# Antibody Fv variants against a fungal DUF1748-domain-containing protein

The target was a DUF1748-domain-containing protein from fungi: MFKMIGRLAHISFDLVLISGFLAGVKRTTGITPNLDSIENKDVQYYATKYLNLGESVFDNTAAFLGNSQYFTRK

The starting Fv, numbered sequentially along each chain: VH: EVQLVQSGAEVKKPGSSVKVSCKASGGTFIFYTDSWVRQAPGQGLEWMGGIIPIFGIINYAQKFQGRVTITADESTSTAYMELSSLRSEDTAVYYCARSDILEPYLDSWGQGTLVTVSS VL: NFMLTQPHSVSESPGKTVTISCTRSSGSIDYVYIYWYQQRPGSAPTTVIYRDDERPSGVPDRFSGSIDSSSNSASLTISGLKTEDEADYYCQSEDLSTNVLVFGGGTKLTVL

Here is the predicted structure of the unmutated complex.
Amino acid sequence: MFKMIGRLAHISFDLVLISGFLAGVKRTTGITPNLDSIENKDVQYYATKYLNLGESVFDNTAAFLGNSQYFTRK
Amino acid sequence: EVQLVQSGAEVKKPGSSVKVSCKASGGTFIFYTDSWVRQAPGQGLEWMGGIIPIFGIINYAQKFQGRVTITADESTSTAYMELSSLRSEDTAVYYCARSDILEPYLDSWGQGTLVTVSS
Amino acid sequence: NFMLTQPHSVSESPGKTVTISCTRSSGSIDYVYIYWYQQRPGSAPTTVIYRDDERPSGVPDRFSGSIDSSSNSASLTISGLKTEDEADYYCQSEDLSTNVLVFGGGTKLTVL
């Protein structure tokens, strides 16, 4: 049971990181998943929220690192 | 099944601040948003902002940005909304309401707190 | 940023049917869900429709919701009107780009 919970927590963290990575890809290249082609409203709605989570993760990470003495702007 | 109980009515002078509390009981689910919604006498509902306590994520309506501060104390299951630089048009009933973080459906509402701003 | 526009008031006789509209000013209403709240005087709002057309437990089936993509609007329909339905009704949605909630201006339903 604890091993299964640990695996689910790891998978969840990876999904959050993927959403942040996709936000970075969008900001640097303009390439983002094509949500307009999705016909199922629930899938489209939650996919949009997932990508927006990535944008928030990206912004919060940038703000946190920007205030750290261990990181610099180039 | 969660109950939201708000602090009592307040009478304030223009230029001062008010801090309204919202204490939750009966729920154990931690993935929620606490929203603040106000309603001036005879007027409609107006969303002010919300907080997701587990992630520390706060969003404000642009109209209130700079005047409103929303916080939460997880140890007491209490959310707070502070509105500064009060004016007479801030006279309203202030509600707290709770939703699931995945659904912007305000499922549970507090009883409301009347804040009267008069000189 | 968008607005949800509702009629200020509607009225109808007991037993009849009324429809309250909620029109989104910009962006497609098809990409979000619309929620409807009932508020009686002196009380906090309660939900009567969620996710466009679903009823919470305890809400009579004479309450229904719908979406009209062509007019970019949602509707709350109440059939078999009863005097206890006299209340203010609000639609609400989410701005997915900013994570803010937006309420319609509200509609006062009078049952004559």
């Amino acid at each position: 049971m604890f091993k299964m919970i640990g695996r689910l927590a790891h998978i969840s963290f990876d999904l959050v990181l993927i959403s942040g990575f996709l936000a970075g890809v969008k900001r640097t290249t303009g390439i983002t998943p094509n949500l307009d082609s999705i016909e199922n409203k629930d899938v489209q709605y939650y996919a949009t929220k997932y990508l927006n989570l990535g944008e928030s993760v990206f912004d919060n990470t940038a703000a946190f690192l920007g205030n750290s003495q261990y990181f610099t702007r180039k | 099944e969660v109950q939201l109980v708000q602090s009592g009515a307040e009478v304030k002078k223009p230029g001062s601040s008010v801090k309204v509390s919202c204490k939750a009981s009966g729920g154990t689910f931690i993935f929620y948003t606490d929203s603040w919604v106000r309603q001036a006498p005879g007027q409609g509902l107006e969303w002010m902002g919300g907080i997701i306590p587990i992630f520390g994520i706060i969003n404000y309506a642009q109209k209130f940005q700079g005047r409103v501060t929303i916080t939460a104390d997880e140890s007491t299951s209490t959310a707070y909304m502070e509105l500064s630089s009060l004016r007479s048009e801030d006279t309203a009933v202030y509600y707290c309401a709770r939703s699931d973080i995945l659904e912007p459906y305000l499922d549970s509402w507090g009883q409301g707190t009347l804040v009267t701003v008069s000189s | 940023n968008f607005m949800l526009t509702q009629p200020h008031s509607v009225s109808e006789s007991p037993g009849k049917t009324v429809t309250i509209s909620c029109t989104r000013s910009s962006g497609s209403i098809d990409y979000v869900y619309i929620y409807w709240y009932q508020q009686r005087p002196g009380s906090a709002p309660t939900t009567v429709i969620y996710r466009d057309d679903e009823r919470p437990s305890g809400v009579p089936d004479r309450f229904s919701g719908s979406i009209d993509s062509s007019s970019n609007s949602a509707s709350l329909t109440i059939s078999g009107l009863k005097t206890e339905d006299e209340a203010d009704y609000y639609c609400q949605s989410e701005d997915l780009s900013t994570n803010v909630l937006v309420f319609g201006g509200g509609t006062k339903l009078t049952v004559l």

Nothing was measured in a lab; every structure and outcome was a computed prediction.

## 1. Heavy Glu103 to Ile

Heavy Glu103, in CDR-H3, hydrogen-bonded to target Tyr46. Swapping it for Ile left predicted binding essentially unchanged, so the start remained the working design. Ile only grazed the tyrosine, suggesting that this hydrogen bond was dispensable.

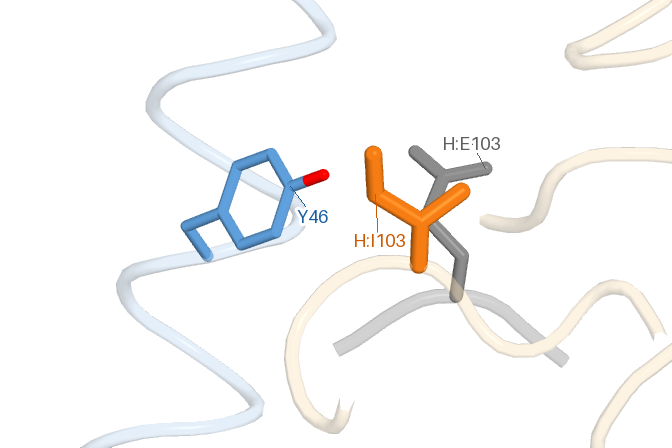
Heavy Glu103 to Ile beside target Tyr46, with the old side chain gray, the new one orange and the target blue. Throughout, dashed lines are the polar contacts of just the one model drawn; the description keeps to bonds found in a majority of the models.

## 2. Heavy Leu102 to Gln, light Val32 to Asp

Heavy Leu102 in CDR-H3 brushed target Tyr45, Tyr46 and Lys49, while light Val32 in CDR-L1 made a backbone hydrogen bond to target Lys41. Predicted affinity decreased, and the Fv could not be placed reliably. Both swaps made a hydrophobic position polar, and either could have been responsible.

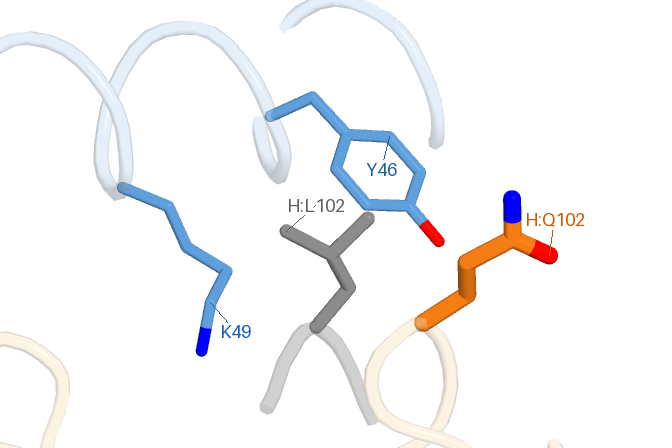
Heavy Leu102 to Gln, with target Tyr46 and Lys49.

## 3. Light Leu96 to Gly

Light Leu96, in CDR-L3, lay against target Tyr45 and Thr48 and made a backbone hydrogen bond to target Asn52. With Gly, predicted binding was reduced. No dependable pose emerged, but removing the side chain probably cost hydrophobic packing and may have loosened the loop.

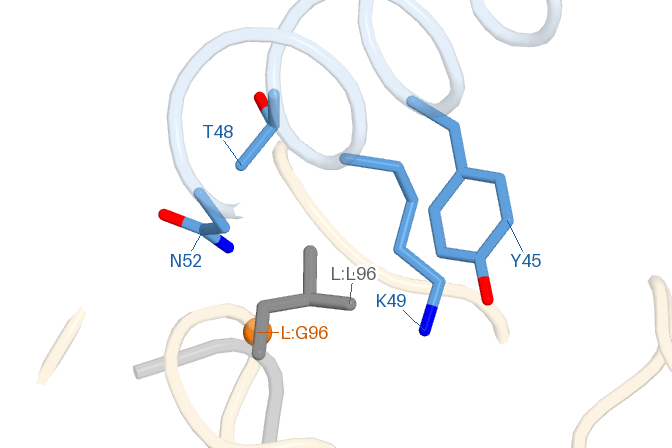
Light Leu96 to Gly, with target Tyr45, Thr48, Lys49 and Asn52.

## 4. Light Glu94 to Leu

Light Glu94, also in CDR-L3, hydrogen-bonded to target Tyr45 and formed a salt bridge with target Lys49. The swap decreased predicted affinity and left the docking uncertain. Leu could make neither polar interaction, which likely explained the loss.

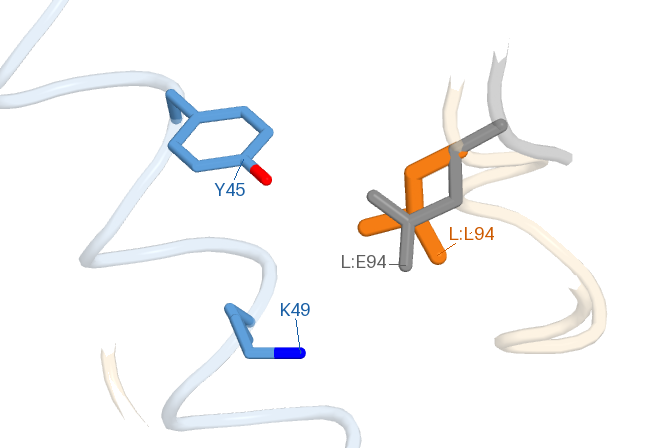
Light Glu94 to Leu, with target Tyr45 and Lys49.

## 5. Light Asp30 to Lys, light Val32 to Asn

Both original CDR-L1 residues held target Lys41 through backbone hydrogen bonds. Predicted binding was about the same, and the pair was not kept. Light Asn32 preserved its bond, while light Lys30 only skimmed target Asp36, Lys41 and Gln44. A main-chain bond can survive a new side chain, which may explain the tolerance at light position 32.

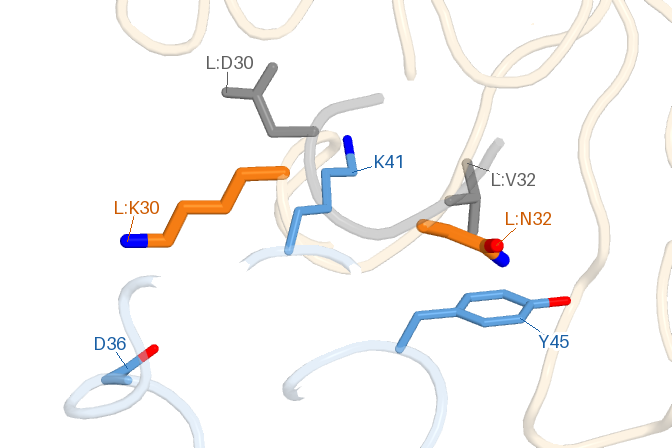
Light Asp30 to Lys and Val32 to Asn, with target Asp36, Lys41 and Tyr45.

## 6. Light Leu96 to Ala

This design trimmed the leucine resting on target Tyr45 and Thr48 to a methyl group. Predicted affinity decreased, with no trustworthy pose. Because Ala lacks glycine's unusual flexibility, missing hydrophobic bulk was the simpler explanation for both results.

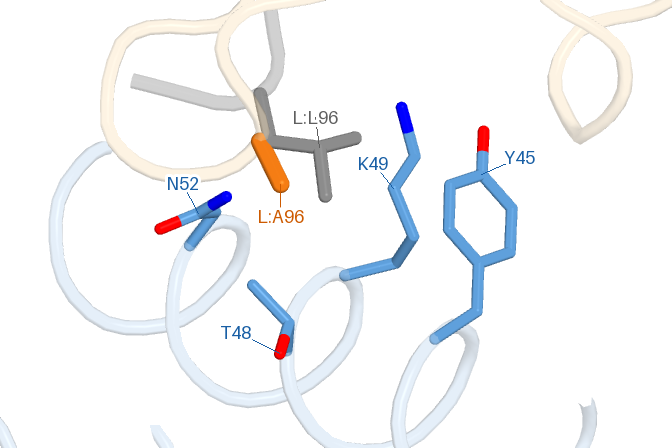
Light Leu96 to Ala, with target Tyr45, Thr48, Lys49 and Asn52.

## 7. Light Glu94 to Arg

This swap reversed the charge of the glutamate that engaged target Tyr45 and Lys49. Predicted binding was reduced, and the new contacts could not be assigned. Arg might have repelled the lysine, but since neutral Leu also fared poorly, the common cause was probably loss of the carboxylate.

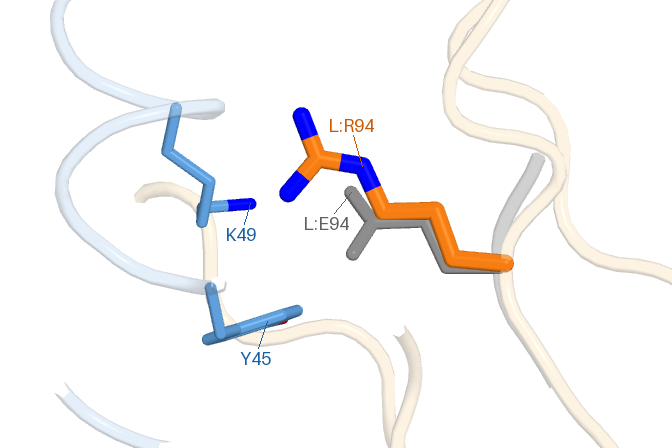
Light Glu94 to Arg, laid onto the earlier design's pose, with target Tyr45 and Lys49.

## 8. Light Arg51 to Lys, light Leu96 to Val

Light Arg51, in CDR-L2, formed a salt bridge with target Asp42 and a hydrogen bond to target Tyr46; light Leu96 contacted target Tyr45, Thr48 and Asn52. Predicted binding was effectively unchanged, and the working design stood. Lys kept only the salt bridge, whereas Val reproduced the leucine's contacts. A positive charge and a branched hydrophobic group apparently sufficed.

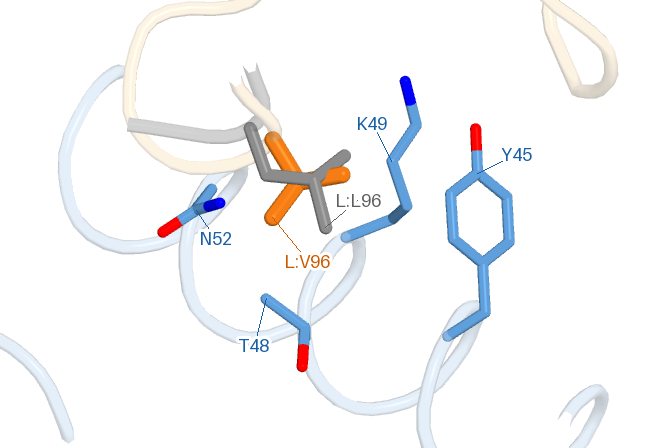
Light Leu96 to Val, with target Tyr45, Thr48, Lys49 and Asn52.

## 9. Heavy Leu102 to Val

The leucine lying loosely by target Tyr45, Tyr46 and Lys49 was shortened. Predicted affinity held roughly level, so Leu stayed. Heavy Val102 and Glu103 settled against target Tyr46, and heavy Phe55 against target Val16 and Leu53, while light Leu96 lost its packing on target Thr48. Contacts seemed to be redistributed without net benefit.

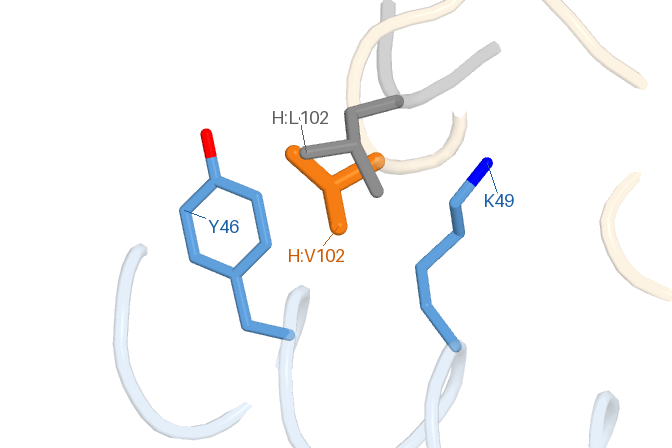
Heavy Leu102 to Val, with target Tyr46 and Lys49.

## 10. Light Ser97 to Tyr

Light Ser97, in CDR-L3, made glancing contact with target Asn52. Tyr left predicted binding about unchanged and was not adopted. The ring engaged that asparagine no more closely, as might be expected at an interface rim. Elsewhere, light Asp30 lost its backbone bond to target Lys41.

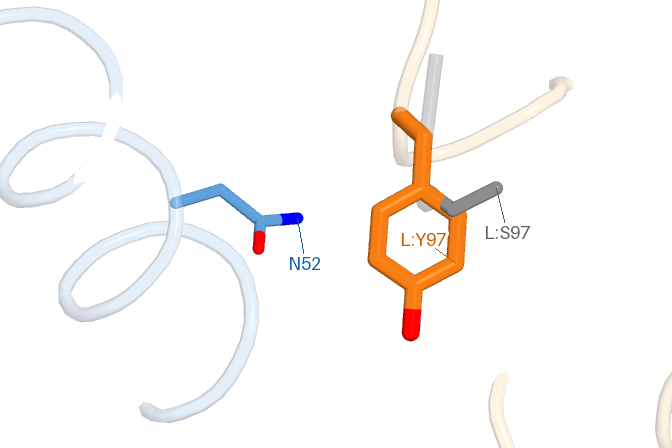
Light Ser97 to Tyr, with target Asn52.

## 11. Heavy Phe29 to Ser

Heavy Phe29, in CDR-H1, had no persistent contact with the target. With Ser, predicted binding was greatly improved, and this became the working design.

Ser made no lasting contact either, but heavy Phe31 now packed against target Ser12, and heavy Phe55 against target Val16 and Val57. Light Tyr31 and Leu96 gave up packing on target Gln44 and Thr48, respectively. The effect looked indirect: removing a bulky ring may have let the heavy-chain loops present their other aromatics better.

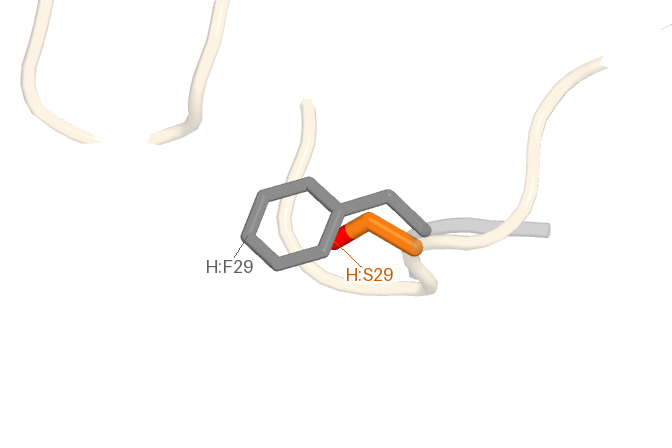
Heavy Phe29 to Ser, with the old binder laid onto the new pose and no target residue near enough to draw.

## 12. Heavy Leu106 to Phe, light Leu96 to Gln

Heavy Leu106, in CDR-H3, made no consistent target contact; light Leu96 now rested on target Tyr45 and Lys49, still backbone-bonded to target Asn52. Predicted affinity decreased sharply, and no reliable complex emerged. Polar Gln plausibly suited this packing site poorly, though Phe could also have disturbed CDR-H3.

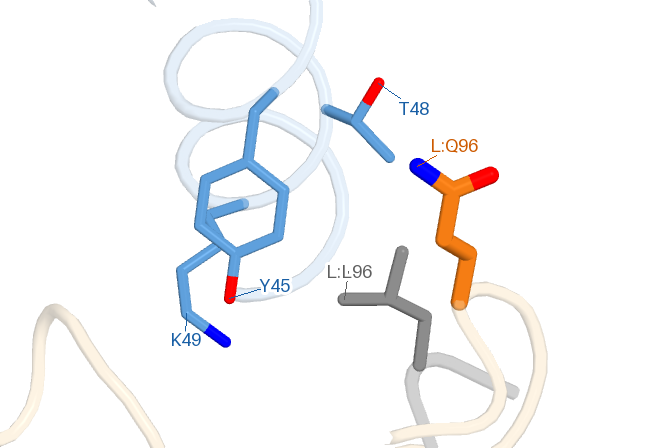
Light Leu96 to Gln, with target Tyr45, Thr48 and Lys49.

## 13. Heavy Phe55 to Val

Heavy Phe55, in CDR-H2, covered target Val16 and Val57 and made a backbone hydrogen bond to target Asn60. The swap reduced predicted binding. Val held no stable contact, and heavy Phe31, Ile57 and Leu102 lost packing on target Ser12, Ser56 and Lys49, respectively. New contacts from light Tyr31 and Leu96 did not compensate. The ring's reach probably helped seat the whole heavy chain.

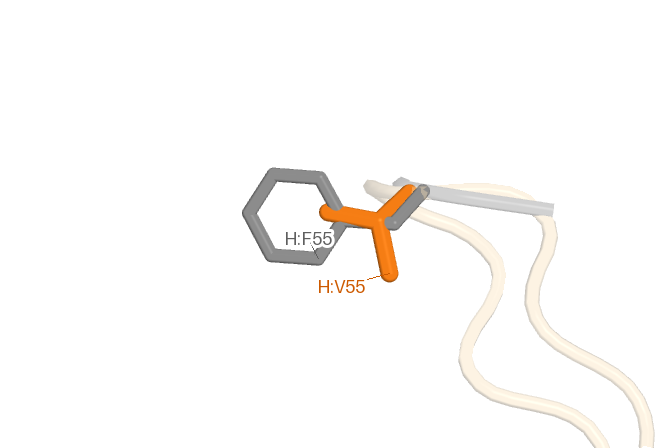
Heavy Phe55 to Val, with the old binder laid onto the new pose and no target residue within drawing range.

## 14. Light Tyr31 to Lys, light Asn99 to Asp

Light Tyr31 in CDR-L1 grazed target Tyr45, and light Asn99 in CDR-L3 grazed target Ser56. Predicted affinity increased, and both swaps entered the working design. Contacts stayed faint: light Lys31 with target Lys41 and Tyr45, and light Asp99 with target Lys49 and Asn52. An acid near target Lys49 may have helped electrostatically, but neither swap was tested alone.

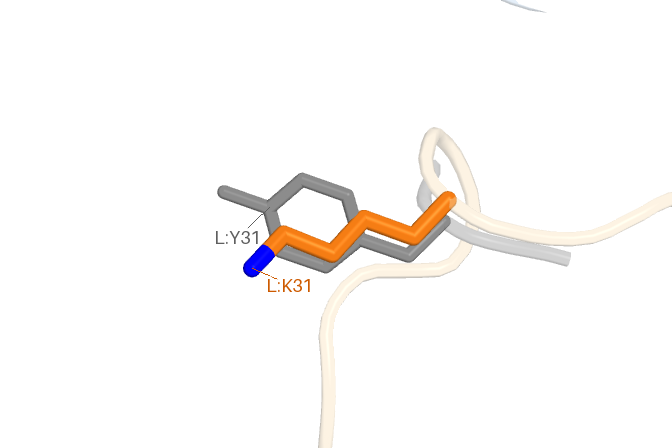
Light Tyr31 to Lys, with no target residue close enough to show.

## 15. Light Asp52 to Trp

Light Asp52, in CDR-L2, formed a salt bridge with target Lys41. With Trp, predicted binding was reduced. The indole found no steady partner, and the lysine lost its backbone bonds with light Asp30 and Val32 and its packing with light Tyr33. Light Asp30 took over the salt bridge, and some packing appeared elsewhere, but the original acid seemed to organize this cluster better.

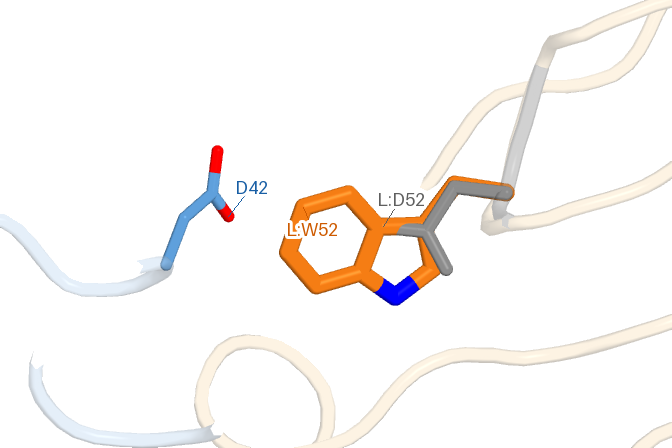
Light Asp52 to Trp, with the old binder laid onto the new pose, beside target Asp42.

## 16. Heavy Phe31 to Ala, heavy Ile101 to Thr

Heavy Phe31 in CDR-H1 leaned on target Ser12, and heavy Ile101 in CDR-H3 on target Leu53. A large decrease in predicted affinity followed. Neither replacement kept a regular contact, and heavy Phe55, Ile57 and Leu102 also lost interactions, although heavy Phe55 picked up target Leu53. Lost hydrophobic surface was the likely cause, with each swap's share unknown.

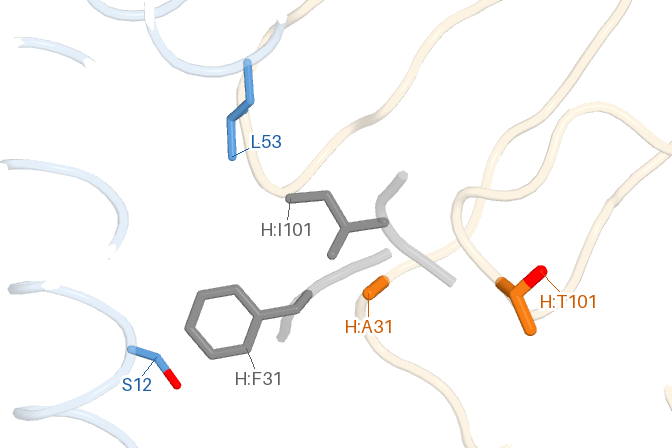
Heavy Phe31 to Ala and Ile101 to Thr, with target Ser12 and Leu53.

## 17. Heavy Pro104 to Ala

Heavy Pro104, in CDR-H3, just reached target Tyr45. Predicted binding was improved, and Ala joined the working design. It touched the tyrosine equally lightly, and light Glu94 lost some packing on target Lys49, so the contacts did not explain the gain. Releasing proline's backbone constraint was one possibility.

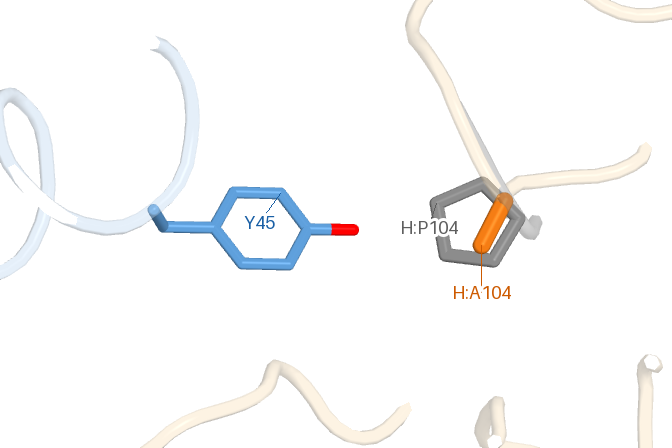
Heavy Pro104 to Ala, with target Tyr45.

## 18. Heavy Phe31 to Tyr

By now heavy Phe31 lay against both target Ser12 and Phe13. Adding a hydroxyl left predicted binding largely unchanged, and Phe was retained. Tyr packed only on the serine, suggesting that either ring supplied enough bulk.

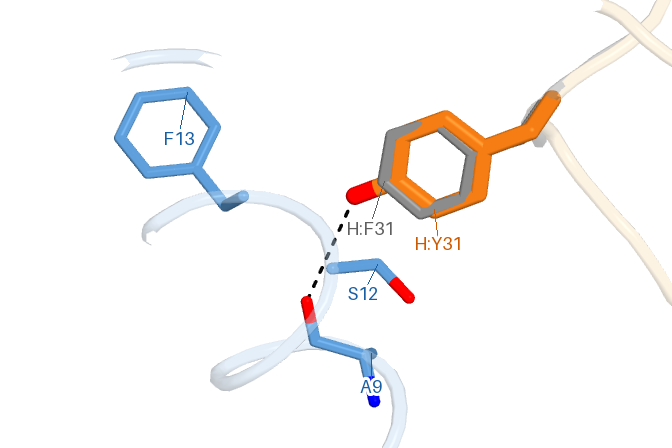
Heavy Phe31 to Tyr, with target Ala9, Ser12 and Phe13.

## The final design and what the predictions favored

The best design carried heavy Phe29 to Ser, heavy Pro104 to Ala, light Tyr31 to Lys and light Asn99 to Asp. Its predicted binding was greatly improved over the start, with moderate confidence in the modelled interface.

Its sequence: VH: EVQLVQSGAEVKKPGSSVKVSCKASGGTSIFYTDSWVRQAPGQGLEWMGGIIPIFGIINYAQKFQGRVTITADESTSTAYMELSSLRSEDTAVYYCARSDILEAYLDSWGQGTLVTVSS VL: NFMLTQPHSVSESPGKTVTISCTRSSGSIDKVYIYWYQQRPGSAPTTVIYRDDERPSGVPDRFSGSIDSSSNSASLTISGLKTEDEADYYCQSEDLSTDVLVFGGGTKLTVL

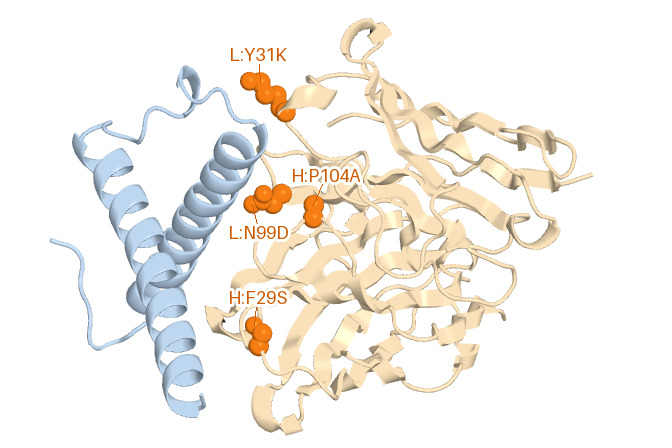
The final complex, with the target pale blue, the binder pale orange and side chains that differ from the start as orange spheres.

Against this helical site, the predictions favored a largely hydrophobic heavy-chain surface. It had an aromatic at heavy 31 by target Ser12 and Phe13, and Phe at heavy 55 over target Phe13, Val16 and Val57. Aliphatic side chains at heavy 57, 101 and 102 covered the target's helical face from Lys49 to Asn60.

On the light chain, they favored complementary charges: Asp52 for target Lys41, Arg or Lys at 51 for target Asp42, and Glu94 for target Lys49, which light Asp99 also bridged in the final model. Light Tyr33 and a branched hydrophobic residue at light 96 packed against target Tyr45, while the CDR-L1 backbone held target Lys41.

Away from the main contacts, the predictions preferred Ser to Phe at heavy 29 and Ala to Pro at heavy 104. They disfavored replacing the acids at light 52 and 94, cutting light 96 down to Ala or Gly, and shrinking heavy Phe55 or the heavy Phe31 and Ile101 pair.